# Fitting a minibinder to the phosphohistidine phosphatase SixA

A histidine flanked by arginines marks this site on SixA, the target, beside a hydrophobic patch rich in proline. The binder is a helical protein of 65 residues. All structures and binding effects here come from computation, not measurement.

Target sequence: MKVCIMRHGEAGFSASSDASRTLTDYGIEQAKQAGIWLKEQNFHFDLGLVSPYLRAQQTLTELSSQVSVAKVTTDKFLVPGGSASYIADTLTMLVTNGVNNVIVVSHLPLVGYLVNELCPHVSPPMFPTAAIACVELSLDASGKLEWFHQA

Starting binder sequence: MQSSIDAFLAYLNTYSEDDFTKSDVKEMLRFLEEYAKTHPDPDPAFYEALEKAKELLEKLEKKEF

Here is the predicted structure of the unmutated complex.
């Protein structure tokens, strides 16, 4: 199973709460360009897992305008304070259920720690906004970092 | 949320002003400030992360001049 782990696009700071911060015009463009690039790589996602935070939701919406995402599930464990081990367990269940391609949209620091959780010999990488790490997750729950893409 | 504080602190110890944007550090600071409003007696790791994030923001602001 291929797991694309993505940090949300650039977001503004004028919102009343962190959860309600929205993408900037640049953040919207980052998400669209990421989707165009994923389509050029011949991706078709069976499932999108996304943080309930508005900037992550918007990132997936803009990305999915360019690359196919068949189903979207909001997961509360993808918030900035979320759990990499919980998400890794969720992904392990999906690979055993025959899911082929998953896009995960979340935040720093969780995206870096999720890469480390799936690939224990890879230190948590720095993610620029809209950056994507692709992990091949095997049936035995072992992960291999295949590539890293910056917008 | 304590595991996320430790994760932010580890990033602040591993990466520098050359790896972070000012936007990244503002995002971290907003998370830490909102965390403090709901956790009146946080662990020492919180105060270390807050101090390091503030220092990093100051360094990044100086680089713009």

At the start, the binder's first helix lays Phe8 and Tyr11 on the patch around target Leu108 and Pro109, with binder Tyr15 and Phe20 covering target Met126. Its second helix points Asp24 and Glu27 toward the target's Arg7, His8, Arg21 and Arg55. Each step changes the best design so far, initially the starting binder.

## Step 1: Y11L + D24V + E34A

Should this variant bind worse than the starting design?

Result: Yes, it is predicted to bind far worse and is set aside. The pose shifts. Leu11 loses tyrosine's hydrogen bond to the target Pro125 backbone, Val24 cannot form aspartate's salt bridge with target Arg7, and Ala34 gives up a hydrogen bond to target Asp18. Any of these losses could contribute.

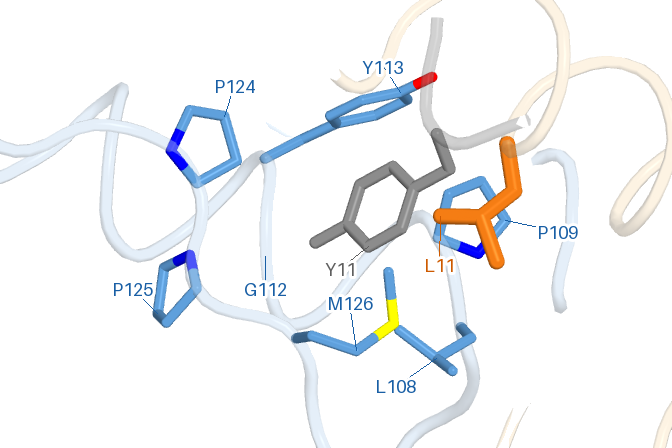
Y11L beside target Leu108, Pro109 and Met126, with the old side chain gray, the new one orange and target residues blue. Throughout, dashed lines are the polar contacts of just the one model drawn; the text goes by what most predictions agree on, which may be fewer bonds.

## Step 2: F8I + S23M + K26V

Is a colleague right to expect poorer binding from this variant?

Result: Yes, predicted binding is much poorer. Ile8 keeps target Pro109 but loses Leu108, while Met23 and Val26 both rest on target Phe13. Binder Arg30 and Glu34 each lose a hydrogen bond to the target backbone. The contacts single out no cause.

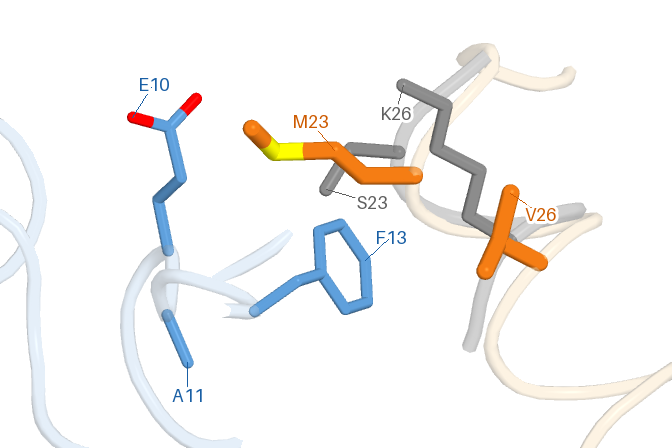
S23M and K26V near target Glu10, Ala11 and Phe13.

## Step 3: S4E + Y11F + A45S

How do these changes alter recognition of the target?

Result: Predicted recognition worsens sharply. Lacking tyrosine's hydroxyl, Phe11 loses the hydrogen bond to target Pro125, and it no longer packs against Pro124 or Pro125. Glu4 still touches target Gly81 but brings a charge near the hydrophobic patch, a possible cost. Position 45 stays off the interface.

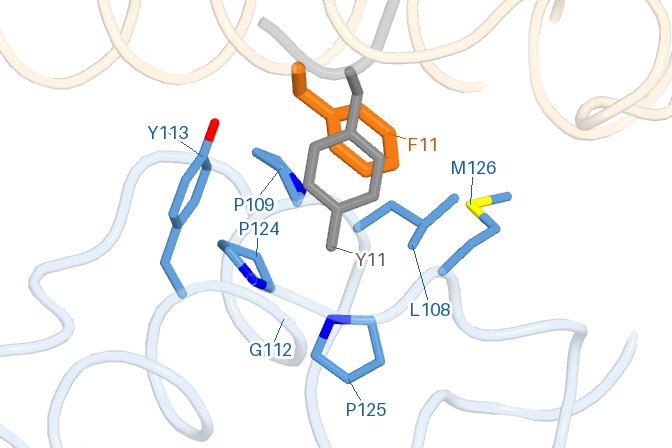
Y11F among target Pro109, Tyr113, Pro124 and Pro125.

## Step 4: Y11W + Y15R + R30P

Does this variant bind better or worse than the best design so far?

Result: Far worse, by prediction. The pose shifts, and Trp11 misses target Leu108, Pro124 and Pro125. Arg15 only grazes target Pro124, where tyrosine bonded to the backbone of both Pro124 and Met126. Pro30 loses arginine's hydrogen bonds and may distort the binder's second helix.

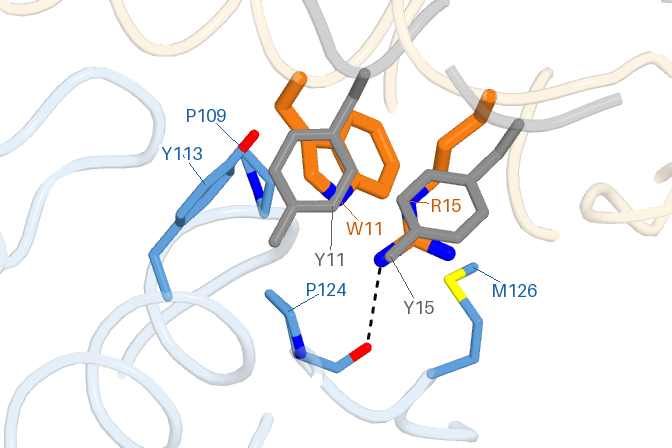
Y11W and Y15R near target Tyr113, Pro124 and Met126, with the old binder laid onto the new pose.

## Step 5: A10Y + R30I

Should we expect weaker binding from this pair of changes?

Result: No, it is predicted to bind better and becomes the best design so far. Where alanine hardly reached target Tyr113, Tyr10 lies against both Tyr113 and Pro124. Ile30 trades arginine's backbone hydrogen bonds for packing on target Phe13, still touches Asp18, and removes a positive charge near target Arg21. Added burial and reduced repulsion are both plausible, but their shares cannot be separated.

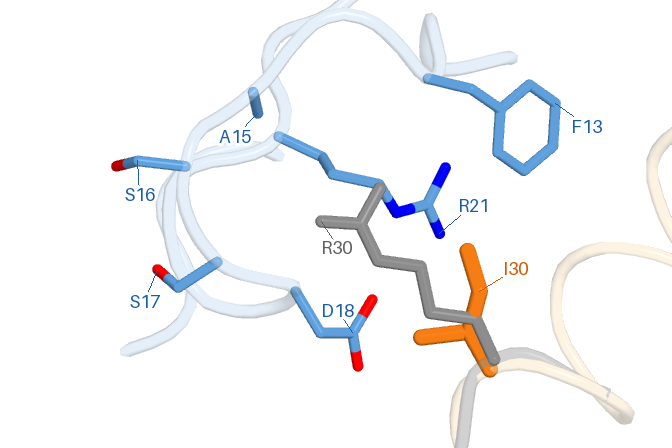
R30I beside target Phe13, Asp18 and Arg21.

## Step 6: S3K + Y11W + S23Q

A colleague suspects this variant binds more poorly. Is that so?

Result: Yes, predicted binding is weaker, and the changes are dropped. Lys3 gains a salt bridge with target Glu117, and Gln23 a hydrogen bond to the target Ala11 backbone. Trp11 reaches target Gly112 and bonds to Pro124 instead of Pro125. However, binder positions 7, 10 and 11 all leave target Tyr113, which may outweigh the gains.

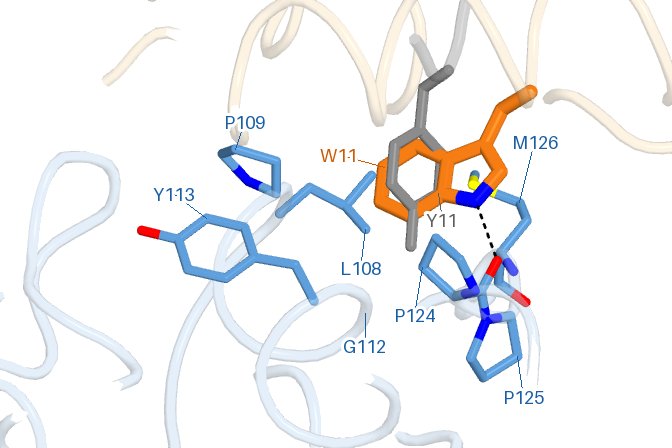
Y11W among target Gly112, Tyr113, Pro124 and Pro125.

## Step 7: A7I + Y11I + I30K

What happens to recognition with these changes?

Result: Predicted recognition is essentially unchanged, so the design from step 5 stays. Ile11 retains only target Met126, and Lys30 only target Asp18. Meanwhile Ile7 extends to target Pro124, and binder Tyr10 bonds to target Ser123. These gains may compensate, and a ring at position 11 appears dispensable in this combination.

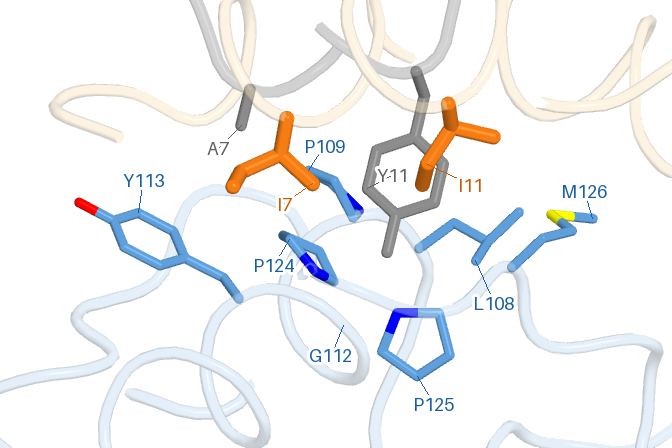
Y11I and A7I near target Pro109, Tyr113, Pro124 and Met126.

## Step 8: F8Y + D24V

Do these changes leave binding better or worse?

Result: Much worse, in the model. Tyr8 replaces packing on target Leu108 with a hydrogen bond to its backbone. Val24 touches Leu108 but forfeits the salt bridge with target Arg7. That loss also occurs in step 1, which suggests the charge matters, though burying a hydroxyl at position 8 could be costly too.

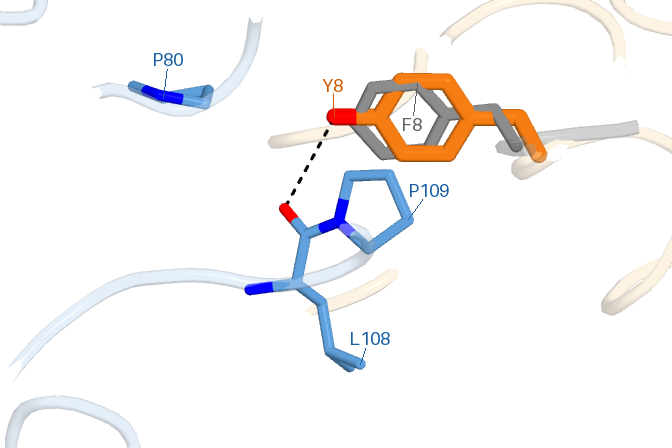
F8Y beside target Pro80, Leu108 and Pro109.

## Step 9: Y10N + Y11R

In deciding what to keep, should we expect this variant to bind worse?

Result: Yes, predicted binding is far worse, and no reliable pose emerges. The two tyrosines covered target Tyr113, Pro124 and neighbouring residues. A small amide and a charged side chain probably suit that surface poorly, but the new contacts are unknown.

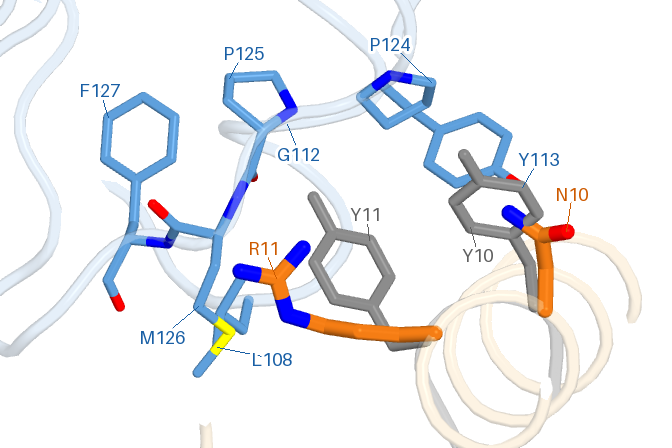
Y11R and Y10N near target Tyr113, Pro124 and Met126, with the variant laid onto the earlier design's pose.

## Step 10: Y15N + F20M + D24W

Would a colleague be right that this variant binds more poorly?

Result: Yes, it is predicted to bind far more poorly, and its placement is uncertain. The changes remove both rings that the binder's loop lays on target Met126, along with the acid facing target Arg7. Those losses plausibly matter, though what replaces them cannot be judged.

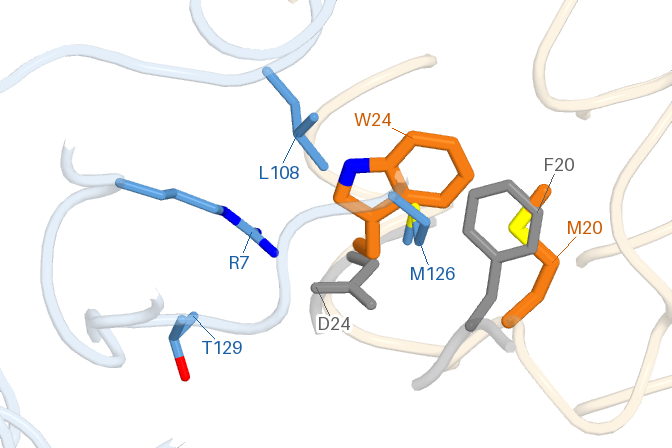
D24W and F20M near target Arg7, Leu108 and Met126.

## Step 11: F20A + E27D + F31Y

How does recognition respond to these changes?

Result: Predicted recognition falls steeply. Ala20 loses phenylalanine's contact with target Met126. The shorter Asp27 still bridges target Arg7 and Arg21 but loses Arg55 and His8. Tyr31 keeps phenylalanine's contacts with target Pro80 and Gly81. Uncovering Met126 is one reasonable explanation, though it is not tested alone.

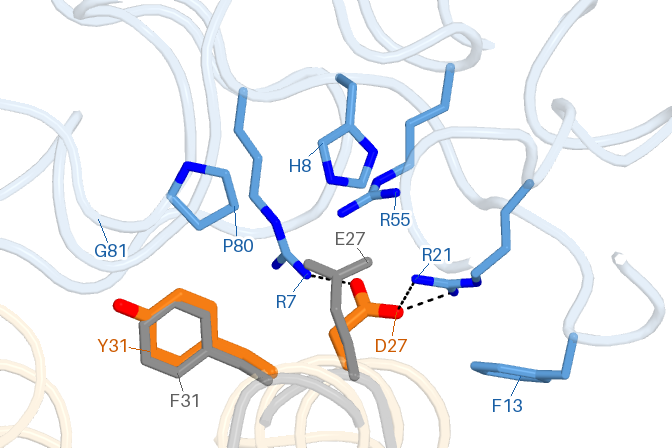
E27D and F31Y near target Arg7, His8, Arg21, Arg55 and Pro80.

## Step 12: S4L + F8V + Y11W

Is binding better or worse with these changes?

Result: Better, by prediction, and this becomes the best design so far. Leu4 exchanges serine's hydrogen bond to target Gly81 for packing against Gly81, Pro109, Leu110 and Tyr113. The smaller Val8 keeps only target Pro109. Trp11 covers target Leu108, Pro109, Gly112, Pro125 and Met126 and bonds to the Pro124 backbone.

Trp11 makes the same contacts in step 6, so its setting seems decisive. Leu4 may supply the cover on target Tyr113 that was missing there, and Val8 may make room for the larger ring.

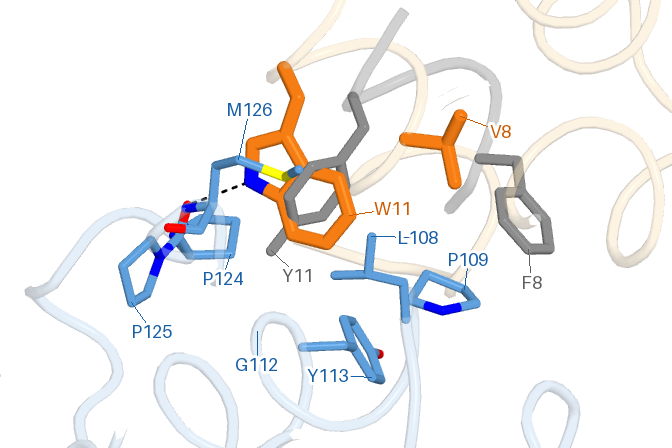
Y11W and F8V among target Leu108, Pro109, Gly112 and Pro124.

## Step 13: D19K + S23Q

Should this variant bind worse than the best design so far?

Result: No, predicted binding is about the same, and neither change is kept. Position 19 has no lasting target contact with either charge. Gln23 keeps serine's contact with target Phe13, reaches Glu10, and bonds to Arg21 and the Ala11 backbone. Such bonds may gain little because they replace bonds to water.

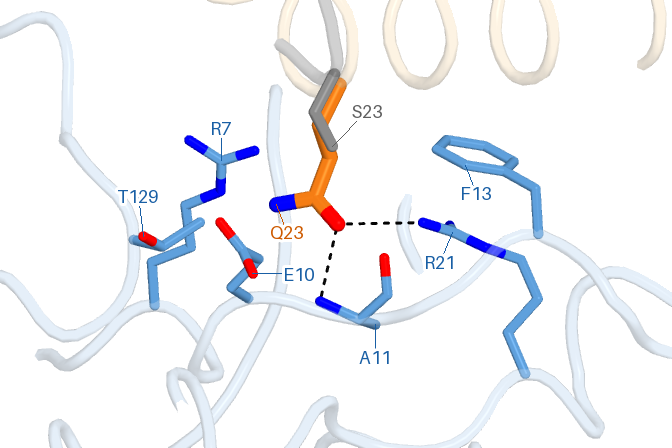
S23Q near target Glu10, Ala11, Phe13 and Arg21.

## Step 14: A7T + D18G + S23Q

Is a colleague's forecast of poorer binding borne out?

Result: No, predicted binding is comparable, and the design from step 12 stays. Thr7 touches target Tyr113 and Pro124 just as alanine does, and binder position 18 remains clear of the target. Gln23 repeats its hydrogen bonds without evident benefit.

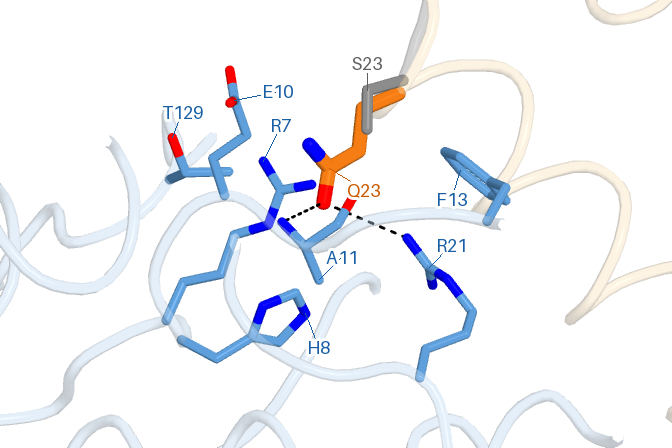
S23Q beside target Ala11, Phe13 and Arg21.

## Step 15: D6E + S23Q + F65Q

How do these changes affect recognition?

Result: Predicted recognition holds level, so none is carried forward. Binder positions 6 and 65 lie off the interface before and after. Gln23 again bonds to target Ala11 and Arg21, while binder Met1 and Phe31 each lose a contact.

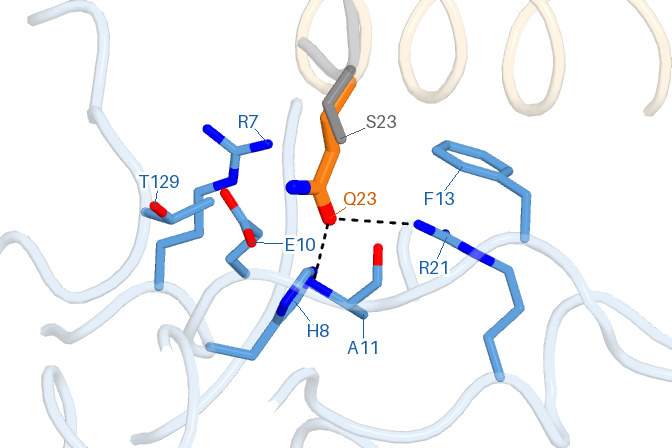
S23Q with target Glu10, Ala11 and Arg21.

## Step 16: D19K + S23Q + E27D

Does this combination bind better or worse?

Result: Neither; predicted binding looks about equal, and the changes are not kept. Asp27 preserves the salt bridges with target Arg7 and Arg21 but loses the hydrogen bond to His8, and Gln23 does not bond to Arg21. Only E27D separates this variant from step 13, so the shorter acid appears tolerated here. That points toward F20A or F31Y as the trouble in step 11, although the background differs.

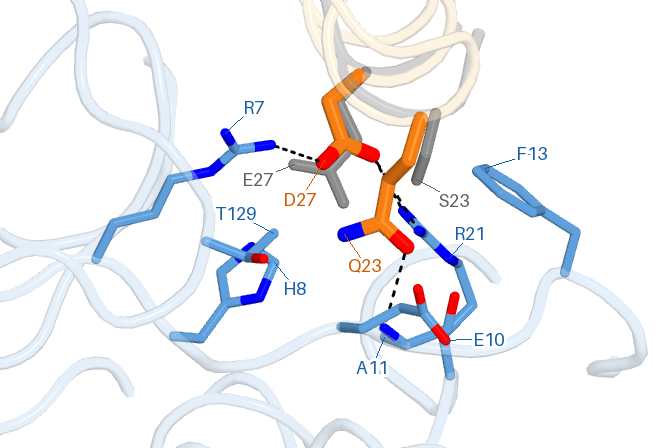
E27D and S23Q near target Arg7, His8, Ala11 and Arg21.

## What this target wants from a binder

The best design overall comes from step 12 and carries S4L + F8V + A10Y + Y11W + R30I. It has a confidently modelled interface and is predicted to bind far better than the start.

Final binder sequence: MQSLIDAVLYWLNTYSEDDFTKSDVKEMLIFLEEYAKTHPDPDPAFYEALEKAKELLEKLEKKEF

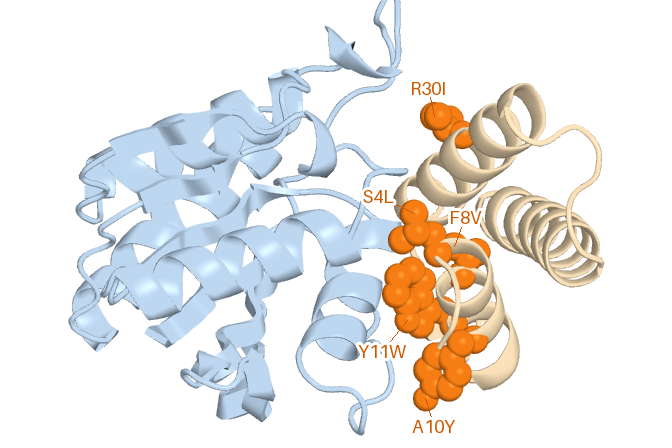
The final complex, with the target pale blue, the binder pale orange and side chains that differ from the start as orange spheres.

The predictions favor broad hydrophobic cover from target Leu108 to Met126. Binder Leu4, Val8, Tyr10 and Trp11 provide it as a set, and tryptophan comes out ahead only alongside Leu4 and Val8. They also favor keeping rings at binder positions 15 and 20 over target Met126, with Phe31 against target Pro80 and Gly81.

Facing target Arg7 and Arg21, the predictions favor aspartate at binder position 24 and an acid of either length at 27. The preferred design has uncharged Ile30 against target Phe13, while extra hydrogen bonds from position 23 bring no clear gain.

They argue against removing the acid at 24, stripping the rings from 15 or 20, or making 10 and 11 both strongly polar. Since every step combines changes, these preferences for individual positions remain inferences.